The target was a DUF503 domain-containing protein from a Nitrospirota bacterium, and the binder was a nanobody.

Target sequence: MFVGILSLELYFPGSGSLKSKRFVLRSIKDRLKKLNVSVAEEPNNLWQKSMLTVACVANDKTQIFSTFETVQKMVLSNGEVELLNSQMEIL

Starting nanobody, numbered sequentially along its chain: QVQLQESGGGLVQAGGSLRLSCVASGRAANSFIKVWFRQAPGKERKFVAAILGGSTDYAESVKGRFTISRDNAKNTVHLQMNSLKPEDTAVYYCHSPDSDGNGHYWGKGTQVTVSS

The site on the target combined a helical surface (K61, T62, F65, S66, F68, E69, T70, Q72, K73 and L76) with strand residues L6 and S86 to I90. All structures and binding outcomes were computed predictions, not measurements. Each candidate was made from the parent, the best design so far, and its edits were kept only if predicted binding improved.

## Candidate 1

The edits were I to V at position 33, I to L at 51 and Y to V at 58. I33 had rested against target F65 and F68, while I51 and Y58 had only grazed target M88 and K61, respectively. Upon these edits, the complex was predicted to form far less readily.

V33 kept target F65 but lost F68, and the other two positions made no lasting contact. Valine may have been too short, though its effect was not isolated.

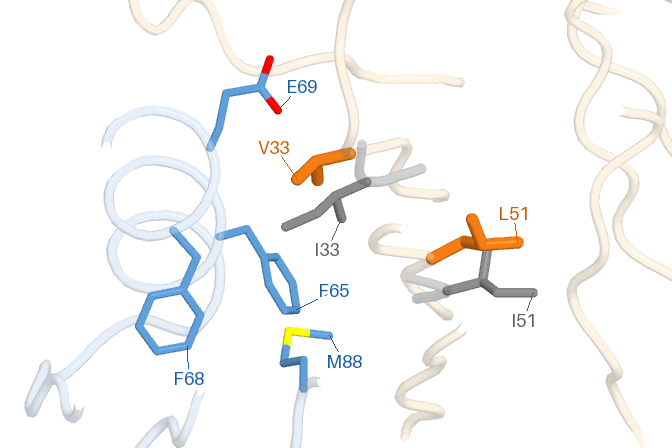
I to V at 33 and I to L at 51 (old side chains gray, new orange), with target F65, F68, E69 and M88 (blue). Each close-up shows one of several predicted models, with close polar atoms joined by dashes; a bond that most other predictions lack is treated as absent in the text.

## Candidate 2

D to A at position 57 removed a side chain that had paired with target K61 and leaned on I90. Were the binder to take on this edit, the expected result would be little change in binding.

A57 merely brushed target M88 and I90, while binder F37 gained contact with target F65. The salt bridge appeared dispensable.

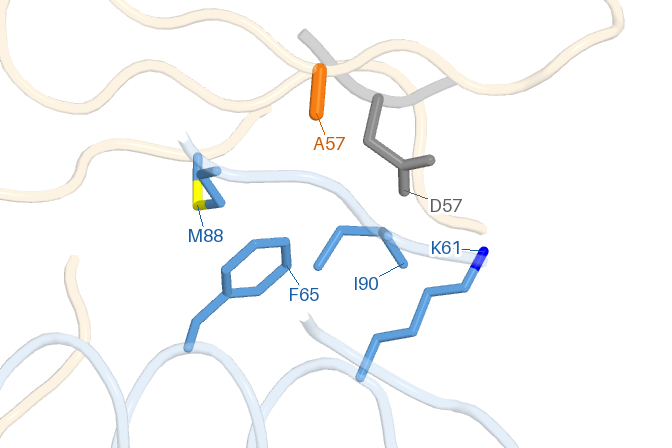
D to A at 57, with target K61, F65, M88 and I90.

## Candidate 3

L to H at position 52 replaced a CDR2 leucine lying against target L6, S86, Q87 and M88. One would expect this variant to bind more weakly than the parent.

H52 hydrogen-bonded to target Q72 but gave up L6 and Q87. The polar bond apparently did not repay the lost packing on the strands.

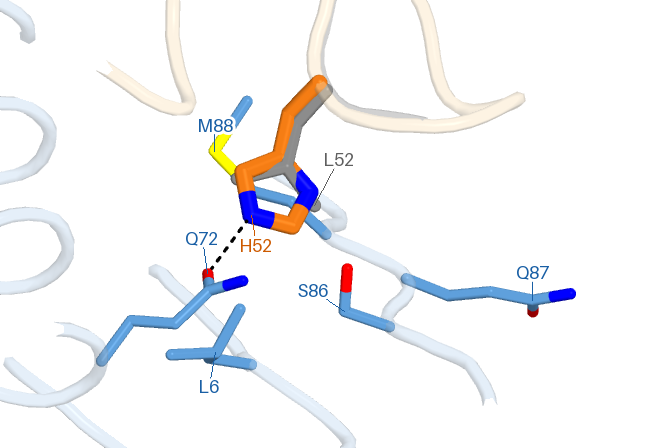
L to H at 52, with target L6, Q72, S86, Q87 and M88.

## Candidate 4

A to V at position 50 came with P to F at 97 and D to V at 100. A50 had touched target F65, P97 had covered target F65 and E69, and D100 had formed a salt bridge with target K73. Carrying these edits, the nanobody was predicted to be a much weaker binder.

V50 added target M88, F97 moved from target F65 to S66, and V100 held no partner. Crowding around F65 or the missing charge pair could have been responsible.

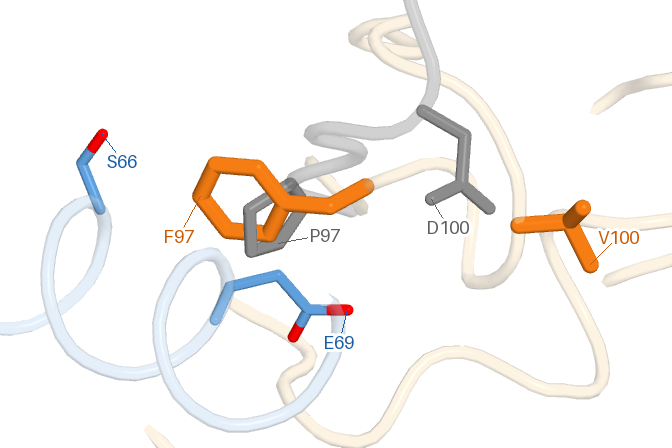
P to F at 97 and D to V at 100, with target S66 and E69 and the old binder laid onto the new pose.

## Candidate 5

P to D at position 97 replaced the ring that lay on target F65 and E69. The prediction for this edit: likely a poorer binder than the parent.

D97 hydrogen-bonded to target S66 but left both former partners. A carboxylate was probably ill suited to a spot between an aromatic ring and another acid.

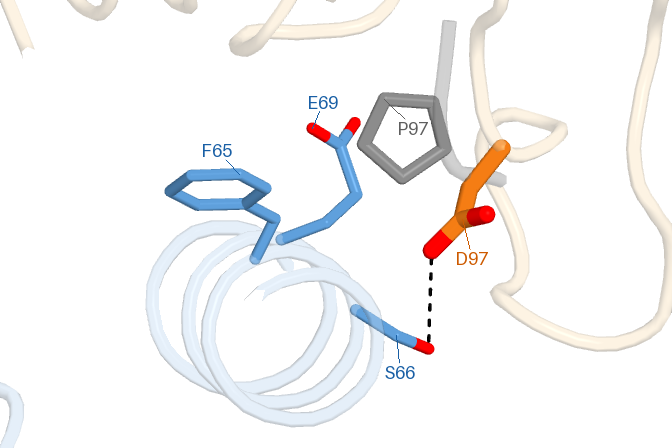
P to D at 97, with target F65, S66 and E69.

## Candidate 6

The edits were F to S at position 32, D to Q at 98 and D to N at 100. F32 had spanned target E69, Q72, K73 and L76, and both aspartates had paired with that lysine. Upon these edits, the modelled complex formed far less readily.

S32 retained only its backbone hydrogen bond to target E69, binder I33 lost its equivalent bond, and both salt bridges vanished. Lost ring packing and lost charge may each have contributed.

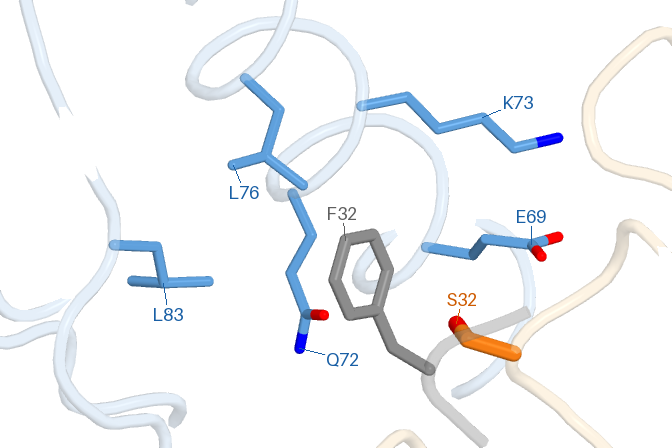
F to S at 32, with target E69, Q72, K73 and L76.

## Candidate 7

S to V at position 31 accompanied P to K at 97 and H to S at 104. P97 had sat on target F65 and E69; S31 had skimmed target E69, and H104 target T62 and S66. Were the binder to take on all three, the predicted result would be a large loss of binding.

No reliable bound arrangement emerged. Charge at 97 was again a suspect, but contacts could not confirm it.

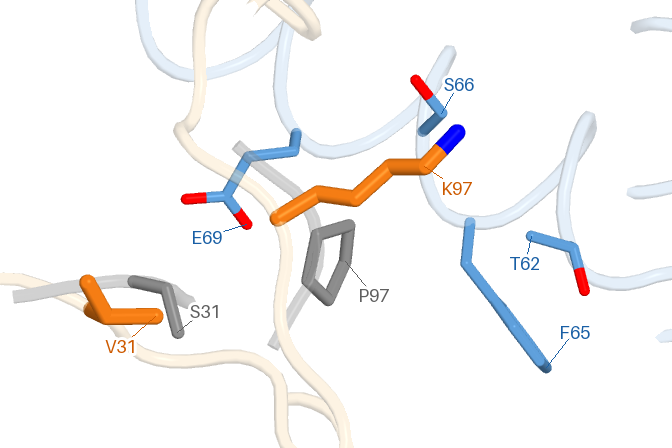
P to K at 97 and S to V at 31, laid onto the parent's pose, with target T62, F65, S66 and E69.

## Candidate 8

S to V at position 31 was combined with F to K at 32 and I to Y at 51. F32 had covered the target helix from E69 to L76, whereas S31 and I51 were peripheral. One would expect this variant to bind far more weakly.

Its placement was uncertain. Lysine near target K73 might have been repelled, though the other edits could also have mattered.

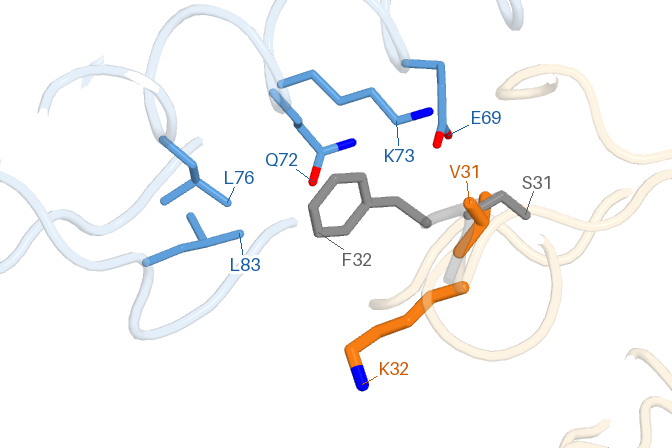
F to K at 32 and S to V at 31, laid onto the parent's pose, with target E69, Q72, K73 and L76.

## Candidate 9

V to I at position 35 enlarged a side chain touching target F65. Carrying it, the nanobody was predicted to bind much as the parent did.

I35 met the same ring, suggesting room for an extra carbon but no reward for it. Valine was retained.

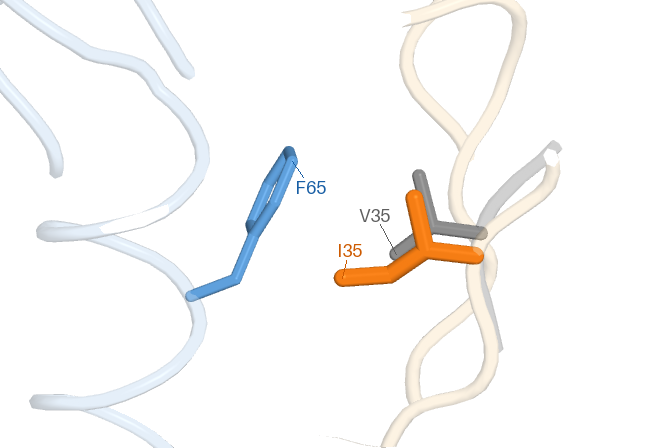
V to I at 35, with target F65.

## Candidate 10

I to K at position 33 replaced the side chain resting on target F65 and F68. The prediction for lysine here: likely a much poorer binder.

The nanobody could not be placed with confidence. Burying a charge against two aromatic rings was the probable cost.

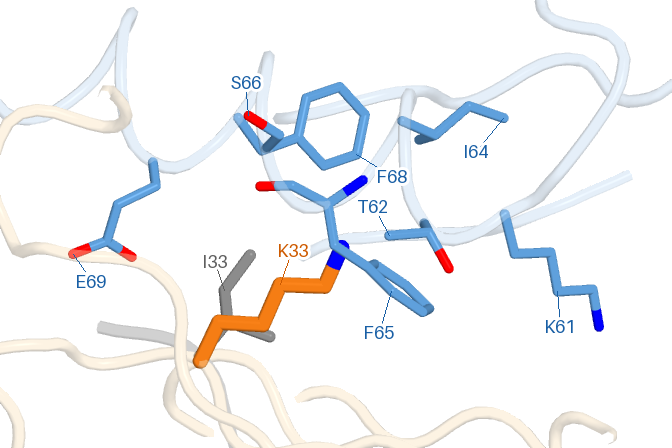
I to K at 33, laid onto the parent's pose, with target residues including F65, F68 and E69.

## Candidate 11

N to H at position 30 altered a residue in glancing contact with target E69. Upon this edit, the complex was predicted to form about as readily.

H30 remained just as marginal, which probably explained the indifference. The edit was not kept.

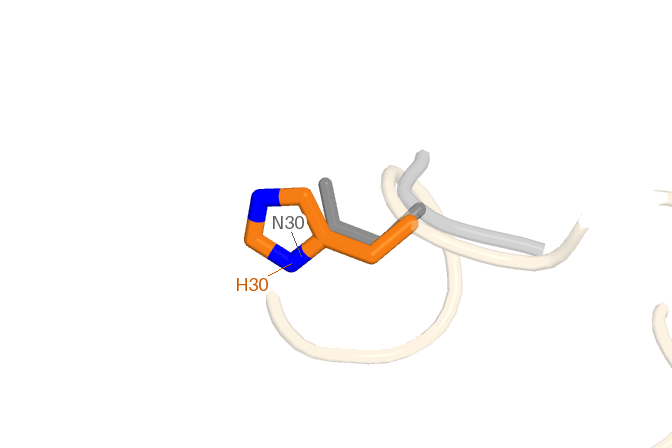
N to H at 30, with no target residue near enough to draw.

## Candidate 12

The edits were F to Y at position 32, S to Y at 55 and D to G at 57. F32 had lain along the target helix, S55 had hydrogen-bonded to the backbone of target M88, and D57 had paired with target K61. Were the binder to adopt these, a large loss of binding would be expected.

No dependable pose was available to explain it. Since alanine had been tolerated at 57, suspicion fell on the tyrosines or on glycine's flexibility.

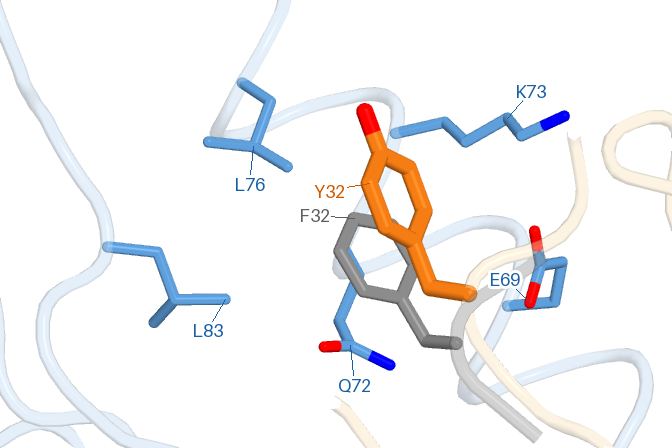
F to Y at 32, with target E69, Q72, K73 and L76.

## Candidate 13

S to L at position 55 replaced a serine that touched target Q87 and M88 and bonded to the latter's backbone. One would expect the leucine variant to bind more weakly.

L55 lay against target S86, Q87 and M88 without that bond, and binder I33 lost its backbone bond to target E69. A small hydroxyl seemed to suit this strand better than nonpolar bulk.

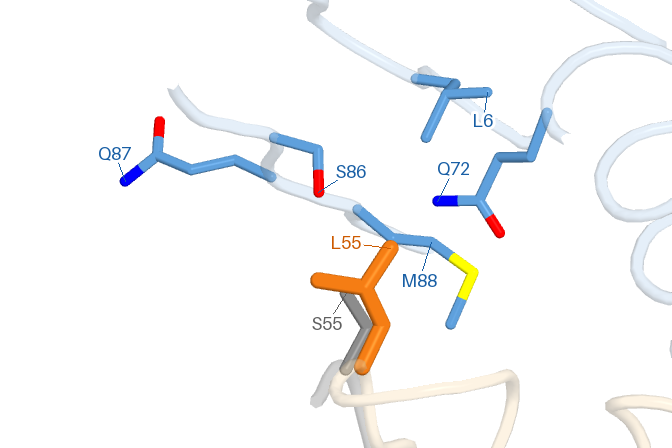
S to L at 55, with target S86, Q87 and M88 and the old binder laid onto the new pose.

## Candidate 14

S to Q at position 31 joined L to H at 52 and D to E at 57. S31 had grazed target E69, L52 had covered the target strands, and D57 had engaged target K61 and I90. Carrying these edits, the nanobody was predicted to be a far weaker binder.

Its contacts could not be trusted. H52 alone had been less damaging, so the other edits probably added to the loss.

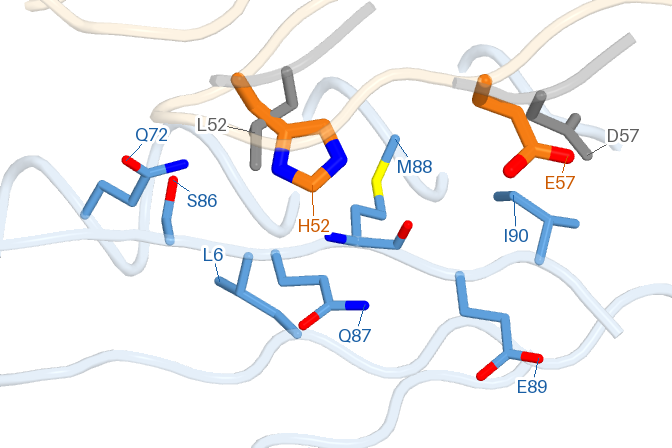
L to H at 52 and D to E at 57, with target L6, Q72 and S86 to I90.

## Candidate 15

D to G at position 98 removed a CDR3 side chain that had formed a salt bridge with target K73. The prediction for glycine here: likely a better binder than the parent.

G98 made a backbone hydrogen bond to target S66. Glycine may have let the loop settle against the helix, although that bond had also appeared in candidate 2 without benefit. This candidate became the parent.

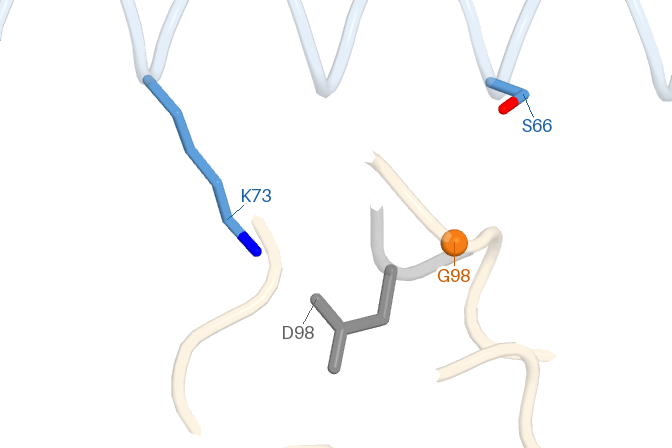
D to G at 98, with target S66 and K73.

## Candidate 16

The new parent received F to H at position 32, D to T at 57 and H to F at 95. F32 had covered target E69, Q72, K73 and L76, D57 had paired with target K61, and H95 had scarcely reached target T62. Upon these edits, the complex was predicted to form more readily.

H32 preserved the ring's contacts and added a hydrogen bond to target E69. F95 settled against target T62 and F65, while T57 gave up the salt bridge. Either new interaction could have helped, but neither was isolated. All three edits were kept.

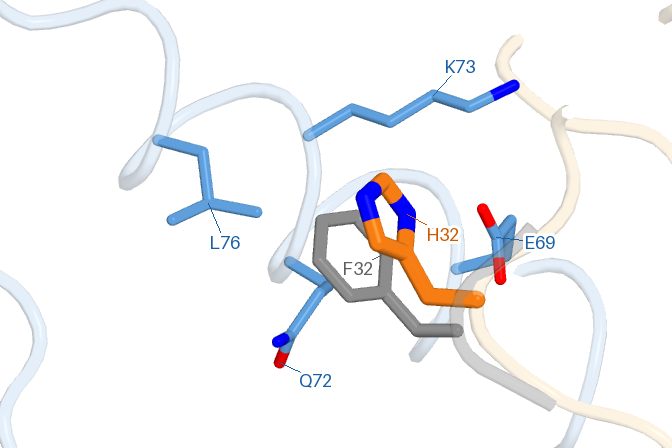
F to H at 32, with target E69, Q72, K73 and L76.

## The resulting interface

Candidate 16 was the best design overall, differing from the start by H32, T57, F95 and G98. Its interface was confidently modelled, and it was predicted to bind better than the starting nanobody.

Final sequence: QVQLQESGGGLVQAGGSLRLSCVASGRAANSHIKVWFRQAPGKERKFVAAILGGSTTYAESVKGRFTISRDNAKNTVHLQMNSLKPEDTAVYYCFSPGSDGNGHYWGKGTQVTVSS

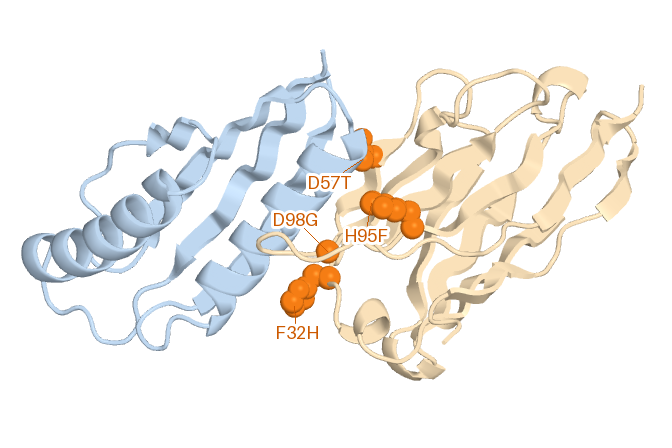
The final complex, target pale blue and binder pale orange, with side chains changed from the start as orange spheres.

The predictions favored a nonpolar enclosure for target F65, built from binder I33, V35, F37, F47, A50, F95 and P97. They favored a ring at binder position 32 along the helix, with the CDR1 backbone bonded to target E69. On the strands, they preferred leucine at binder position 52 and a small hydrogen-bonding serine at 55.

Glycine was preferred to aspartate at binder position 98, the salt bridge from 57 was expendable, and positions 30 and 35 tolerated modest changes. The edits to avoid, by these predictions, were charge at 33 or 97, histidine at 52 and bulk at 55. Combined edits also cautioned, less directly, against removing the ring at 32 or the aspartate at 100.